Client: Which surface of the target does the binder cover? The target is an iron-sulfur cluster biosynthesis family protein from Companilactobacillus, possibly a single domain, and the binder is a nanobody.

Target: MKLNIKPQAKEYLANKIPTKSNLLLTTTDGANNYANNSATCALVYSFQLIIINKPDSKFSIAVDNNAGYQIWMNPAEEYLFNDGLNLDFSHGSLVLSDNGGVMDSAVPVIDWRNLVK

Starting nanobody: QVQLVESGGGSVQAGGSLRLSCAASGVISGNYAMGWFRQAPGKQREFVAAIKWFLGSTYYADSVKGRFTITRDNAKNTMYLQMDSLKPEDTAVYYCNAVLVTGVDGMEDYWGQGTQVTVSS

The predicted pose of the binder on its target:
Amino acid sequence: MKLNIKPQAKEYLANKIPTKSNLLLTTTDGANNYANNSATCALVYSFQLIIINKPDSKFSIAVDNNAGYQIWMNPAEEYLFNDGLNLDFSHGSLVLSDNGGVMDSAVPVIDWRNLVK
Amino acid sequence: QVQLVESGGGSVQAGGSLRLSCAASGVISGNYAMGWFRQAPGKQREFVAAIKWFLGSTYYADSVKGRFTITRDNAKNTMYLQMDSLKPEDTAVYYCNAVLVTGVDGMEDYWGQGTQVTVSS
Repeated sequence: MKLNIKPQAKEYLANKIPTKSNLLLTTTDGANNYANNSATCALVYSFQLIIINKPDSKFSIAVDNNAGYQIWMNPAEEYLFNDGLNLDFSHGSLVLSDNGGVMDSAVPVIDWRNLVK
Repeated sequence: QVQLVESGGGSVQAGGSLRLSCAASGVISGNYAMGWFRQAPGKQREFVAAIKWFLGSTYYADSVKGRFTITRDNAKNTMYLQMDSLKPEDTAVYYCNAVLVTGVDGMEDYWGQGTQVTVSS
């Protein structure tokens, strides 16, 4: 799996996190996925980039990228992604897209290095 | 709005087979994927299998590879899960899921209400 990080997104990330940081690319559900979504309602997926200190064995798929980050994803979420994965920055937010279109137009960067025990 | 209706659940002895169906109705446009998740009492919901609708690519949890087969019927807008060599640990409520990417608006997901599968030893 490869993520193409566009120039504006590279600049945005460089101002927020060190190069070589460990990142998770996951949904809000996938980051802590139990007992959610028992409802039949339609939900918009919310993706996030999570900064972590150490690799997490649940996130075993490496995401190659052109910005020098160590990015990982959960095998159980692989089906959510198509080929041609891009991370861009537009209108003040990170935008995640693939060959199917925009997946999330406002992807937060969340620092779990200080919150996760 | 998409509605998902599961069917085909029931009780079976270990080593048996069941076939689950998930019929999708409503307006379905754009690129999408459908999948199966399951949840046993007192456990977290877990991924079982998924299929990219138009590409036909399939994904399986390690625990079901070689035993379960996901397929689709485009004409009926229906996804199937053939479950062979069933084990007691496959006992769970099975949920149908659809994930739609609608171009510029992001991803939407939809869930069915679930169907019970019980595998007795």

Consultant: It covers a helical patch around the target's Tyr79 and Leu80, the adjoining loop, and a strand-and-loop surface that includes Leu43, Tyr45 and Met103. The nanobody's framework and CDR2 gather around Tyr79, while CDR3 reaches across to the strands. Numbering is sequential along each chain, with no antibody scheme. All structures and binding effects here are computed estimates, untested by experiment.

Client: The starting design is the current lead. Its CDR2 Lys52 rests on the target's Tyr79 and hydrogen-bonds to Asn82 and the backbone of Tyr79 and Phe81. Would swapping to K52R improve our hit?

Consultant: No, it is a predicted setback, with no reliable binding pose. Arginine keeps the charge, but its broad, flat tip may not fit where lysine's compact amine does.

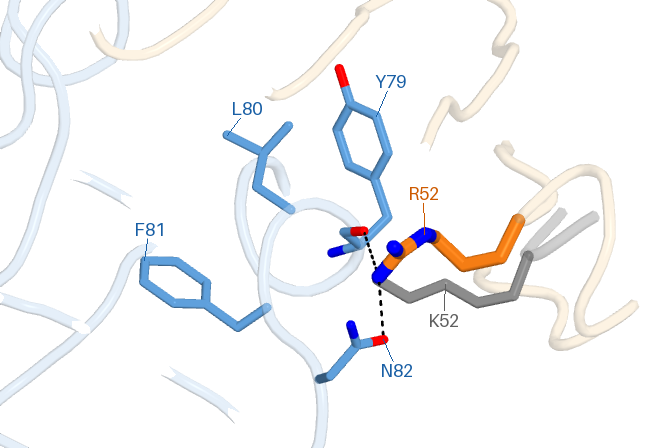
K52R beside the target's Tyr79, Phe81 and Asn82, with the old side chain gray, the new one orange and target residues blue. Dashes in these pictures mark polar contacts in a single prediction; only those that persist from model to model count as bonds in the text.

Client: Tyr59, also in CDR2, lies against the target's Glu78 and Tyr79. Should Y59I bind worse than the current lead?

Consultant: Yes, it is expected to be worse. The mutant has no dependable placement, perhaps because a short, branched side chain cannot cover the helix as the ring does.

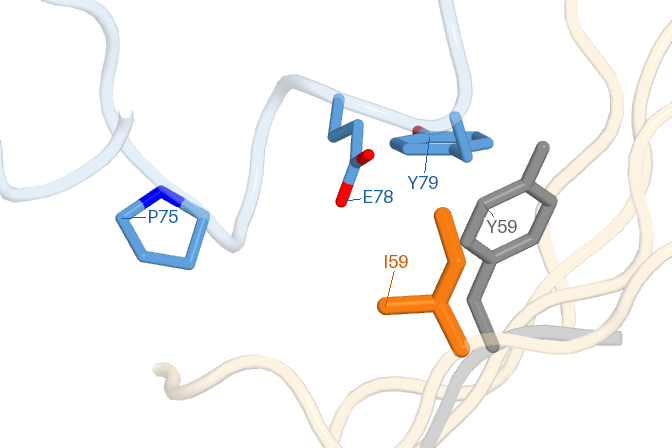
Y59I with the target's Pro75, Glu78 and Tyr79.

Client: Back at Lys52, with its hydrogen bonds to the target's Tyr79, Phe81 and Asn82, would K52L be a gain or a loss?

Consultant: A predicted loss, and the complex is uncertain. Leucine offers hydrocarbon for packing but no side-chain donor for those bonds.

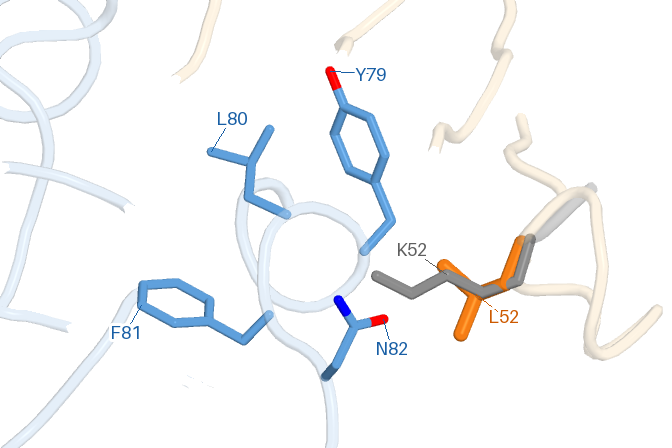
K52L laid onto the earlier design's pose, near the target's Tyr79, Phe81 and Asn82.

Client: Gly103 in CDR3 only grazes the target's Val102. Does G103L improve binding?

Consultant: No, modelled binding declines, and no convincing pose emerges. The loop may need glycine's flexibility, or lack room for a side chain.

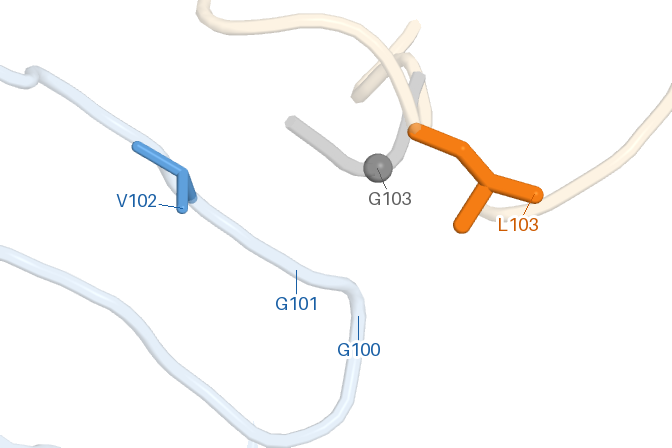
G103L near the target's Gly100, Gly101 and Val102.

Client: Would replacing that same glycine beside the target's Val102 through G103I improve our hit?

Consultant: No, that is a computed setback, again without a trustworthy pose. Both bulky replacements fare poorly, which suggests a constraint on space or backbone shape.

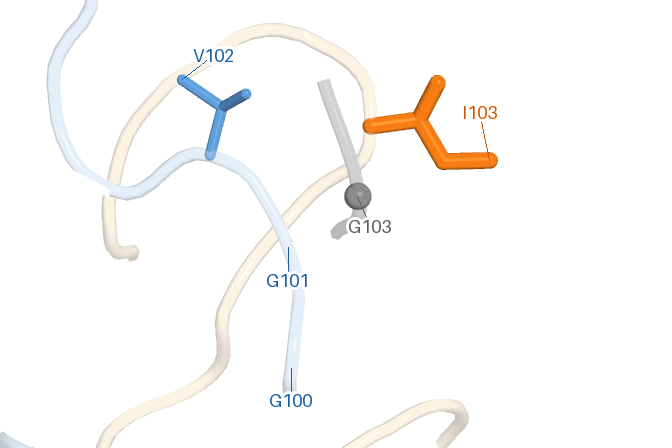
G103I near the target's Gly100, Gly101 and Val102.

Client: In CDR3, Val99 contacts the target's Tyr45, Tyr79 and Leu80, and Val101 lies over its Gly100 and Gly101. Should V99F with V101I bind worse?

Consultant: Yes, it is predicted to be worse, with its position on the target unresolved. The added bulk may crowd the interface, but neither substitution can be blamed individually.

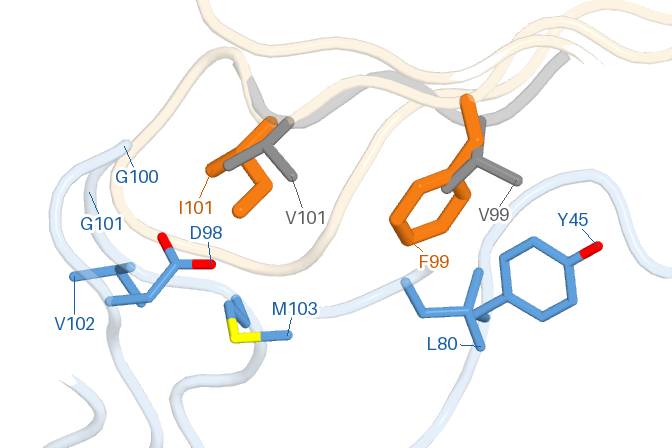
V99F and V101I with the target's Tyr45, Leu80, Gly100 and Gly101.

Client: Next is V101H with D109S. Val101 covers those target glycines, while Asp109, also in CDR3, pairs backbones with the target's Leu43 and leans on Tyr45. Gain or loss?

Consultant: A large predicted gain, and this mutant becomes the current lead. His101 still covers the glycines and adds a hydrogen bond to the target's Asp98. Ser109 preserves the aspartate's contacts while removing a negative charge. The new bond is a plausible reason, but either substitution could contribute.

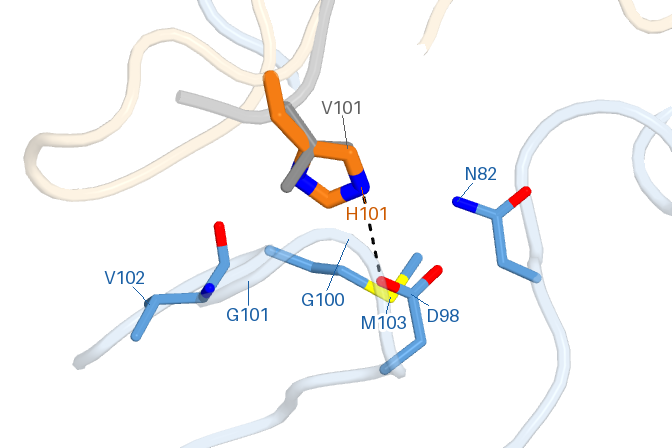
V101H with the target's Asp98, Gly100 and Gly101.

Client: In this lead, Lys52 still bonds to the target's Tyr79, Phe81 and Asn82. Does K52V improve binding?

Consultant: No, predicted binding falls sharply. Valine merely brushes Tyr79 and Asn82, and the hydrogen bonds disappear. Together with arginine and leucine, this suggests that the site needs both lysine's slender reach and its amine.

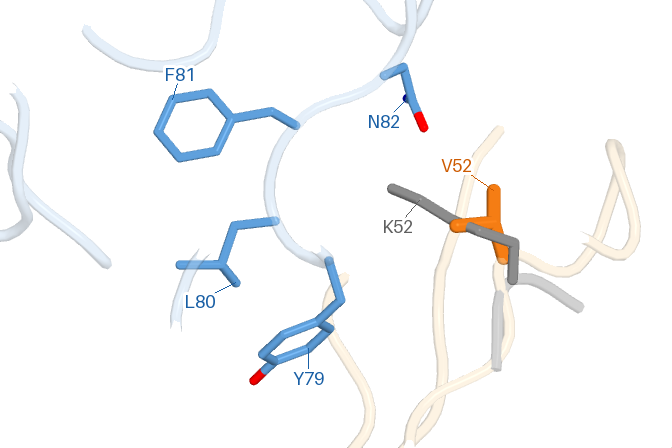
K52V with the target's Tyr79, Phe81 and Asn82.

Client: Glu108 in CDR3 rests against the target's Ala42. Would switching to E108D improve our hit?

Consultant: No, it is a lateral change in the prediction, so the current lead stays. The shorter aspartate leaves Ala42 and lightly touches the target's Leu43 and Val44. The original contact probably contributes little.

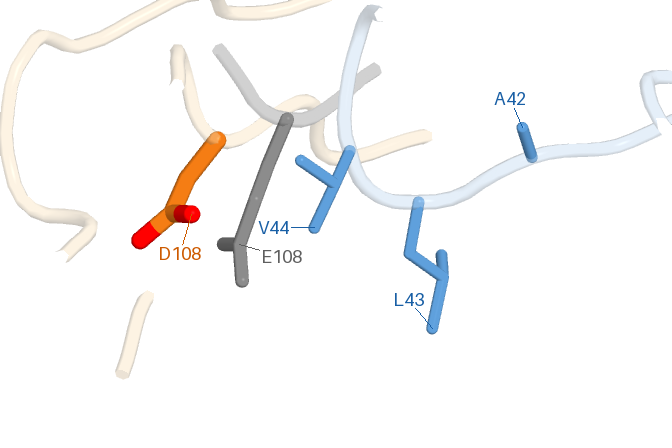
E108D with the target's Ala42, Leu43 and Val44.

Client: Asn31 in CDR1 skims the target's Asn82, and Tyr110 in CDR3 sits on its Ala42. Should N31R with Y110L bind worse?

Consultant: No, it is expected to bind about the same, and we keep neither substitution. Arg31 finds no lasting contact and Leu110 hardly reaches Ala42. The binder's Tyr32 now meets the target's Leu80 and Asn82 and bonds to the Phe81 backbone, while Lys52 loses its bond to the Tyr79 backbone. These changes may offset each other.

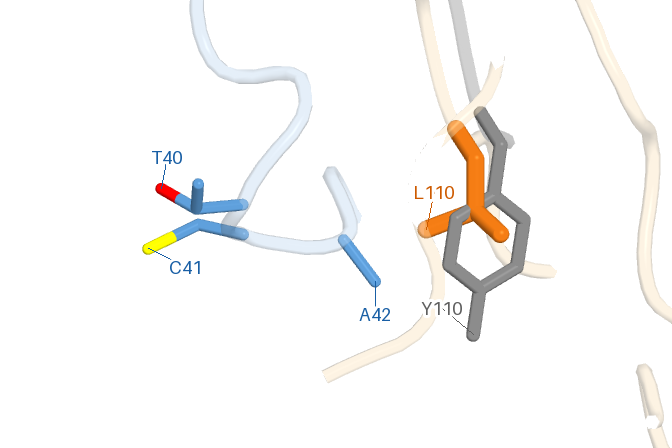
Y110L with the target's Thr40, Cys41 and Ala42.

Client: Asp105 in CDR3 hydrogen-bonds to the target's Ser105. Would D105N be a gain or a loss?

Consultant: Neither, as modelled, so the current lead stands. Asparagine gives up that bond and only grazes the target's Val44. Apparently neither the bond nor the charge matters much.

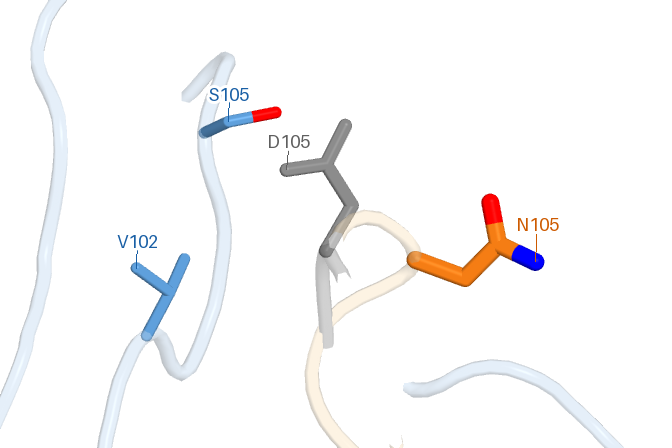
D105N with the target's Val102 and Ser105.

Client: Met107 in CDR3 nestles among the target's Tyr45, Phe47, Leu80 and Met103, and shares a backbone hydrogen bond with Tyr45. Does M107P improve binding?

Consultant: No, computed binding declines. Proline keeps the backbone bond and much of the packing, but loses Leu80, and the pose shifts. The binder's His101 leaves the target's Asp98 and both glycines for the Leu80 backbone, while framework Arg45 gains a salt bridge to the target's Asp29. A short, rigid ring probably fills this hydrophobic pocket less well and displaces the loop.

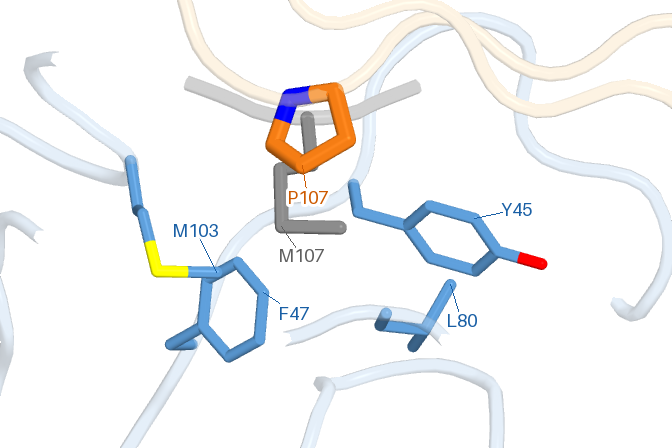
M107P with the target's Tyr45, Phe47, Leu80 and Met103.

Client: With Met107 occupying that same target pocket, would swapping to M107S improve our hit?

Consultant: No, it is a large predicted setback. Serine retains the backbone bond to Tyr45 but none of the packing. The binder's His101 also loses the target's Gly101 and bonds to the Leu80 backbone. A small polar side chain likely leaves the pocket empty, and the backbone bond cannot compensate.

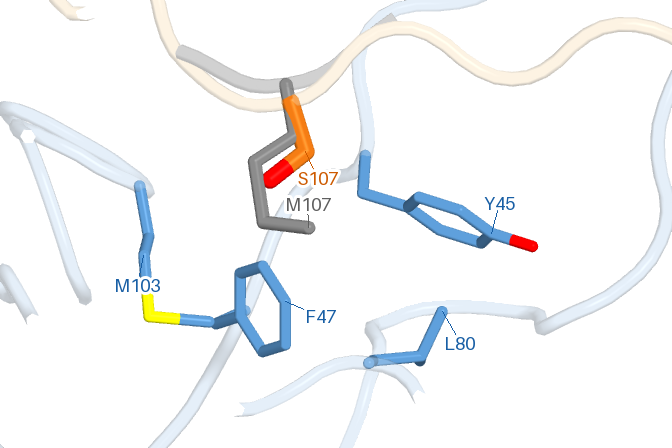
M107S with the target's Tyr45, Phe47, Leu80 and Met103.

Client: Our Val99 touches the target's Tyr45, Tyr79 and Leu80, and our Tyr110 touches its Ala42. Should V99S with Y110V bind worse?

Consultant: No, predicted binding is about the same, and the current lead remains. Ser99 loses Tyr79 and Leu80 but stays against Tyr45 and hydrogen-bonds to it, possibly repaying the lost packing. Val110 makes no persistent contact, another hint that the Ala42 contact is dispensable.

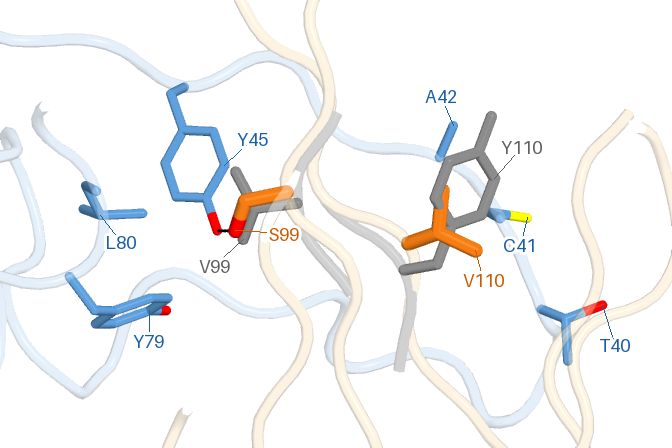
V99S and Y110V with the target's Ala42, Tyr45, Tyr79 and Leu80.

Client: What about V99W with H101Q? Val99 has those same neighbors, and His101 bonds to the target's Asp98 while covering Gly100 and Gly101. Gain or loss?

Consultant: A predicted loss. Trp99 keeps valine's partners and adds a hydrogen bond to Tyr79. Gln101 touches Gly100 and bonds to the target's Asn82, Asp98 and Gly101 backbone, while the binder's Ser109 comes away from Tyr45. The contacts do not readily explain the decline. Crowding by tryptophan or loss of histidine's ring is possible, but the pair cannot be separated.

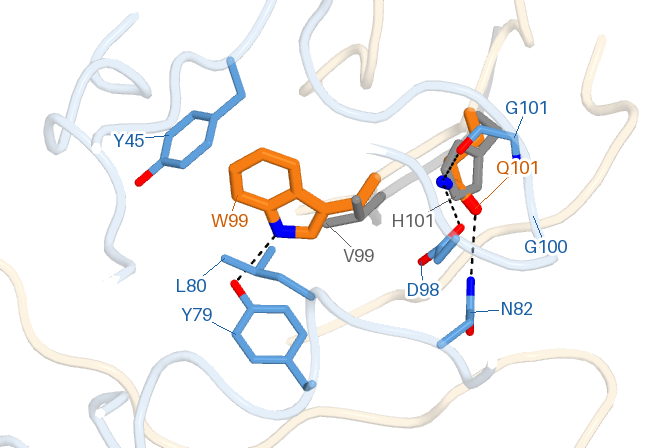
V99W and H101Q with the target's Tyr45, Tyr79, Asn82 and Asp98.

Client: Met107 still packs among the target's Tyr45, Phe47, Leu80 and Met103. Does M107L improve binding over the current lead?

Consultant: Yes, predicted binding improves, and we keep it. Leucine holds the same partners and the backbone bond to Tyr45, so the contacts alone do not explain the gain. It may fill the pocket as methionine does with less flexibility to surrender, whereas proline and serine offer too little reach.

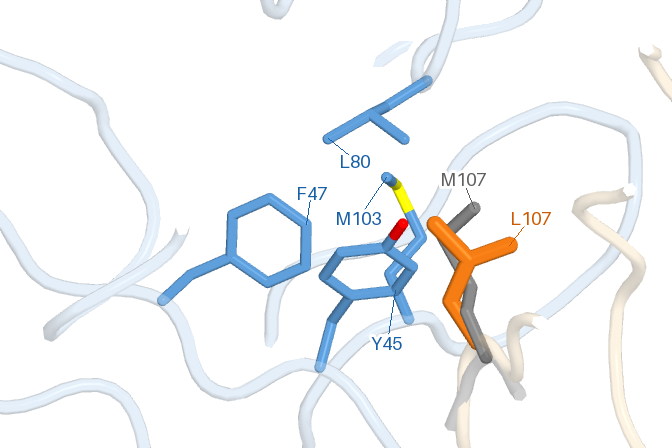
M107L with the target's Tyr45, Phe47, Leu80 and Met103.

Client: Which design is best overall?

Consultant: The one carrying V101H, D109S and M107L. It is predicted to bind far better than the start, with moderate confidence in the modelled interface.

Final nanobody: QVQLVESGGGSVQAGGSLRLSCAASGVISGNYAMGWFRQAPGKQREFVAAIKWFLGSTYYADSVKGRFTITRDNAKNTMYLQMDSLKPEDTAVYYCNAVLHTGVDGLESYWGQGTQVTVSS

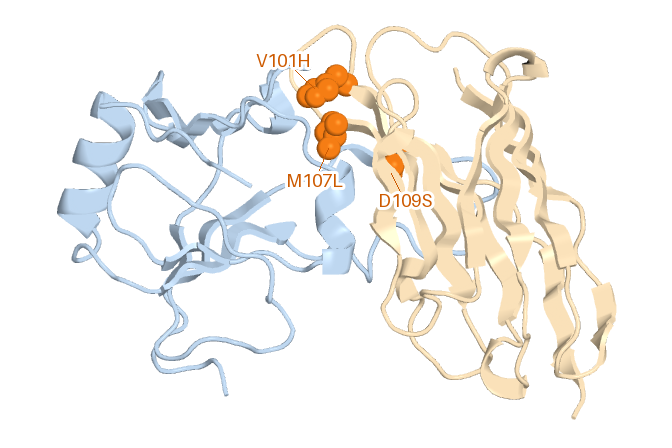
The final complex, with the target pale blue, the binder pale orange and side chains that differ from the start as orange spheres.

Client: What does this target want from a binder?

Consultant: The predictions favor enclosing the target's Tyr79 with the binder's Phe37, Phe47, Ala50 and Tyr59, with Asn97 hydrogen-bonding to it. They favor lysine at binder position 52 for the nearby backbone oxygens and Asn82. Position 107 does best with leucine, a hydrophobic side chain long enough to fill the pocket of Tyr45, Phe47, Leu80 and Met103. His101, reaching the target's Asp98, is favored in combination with Ser109, which keeps the backbone pairing with Leu43.

Binder positions 31, 105, 108 and 110 appear tolerant of the substitutions tried. The predictions argue against replacing Lys52, trading Tyr59 for isoleucine, adding bulk at Gly103, or putting proline or serine at 107. Small side chains also look safer than aromatics at 99, though that evidence comes only from paired substitutions.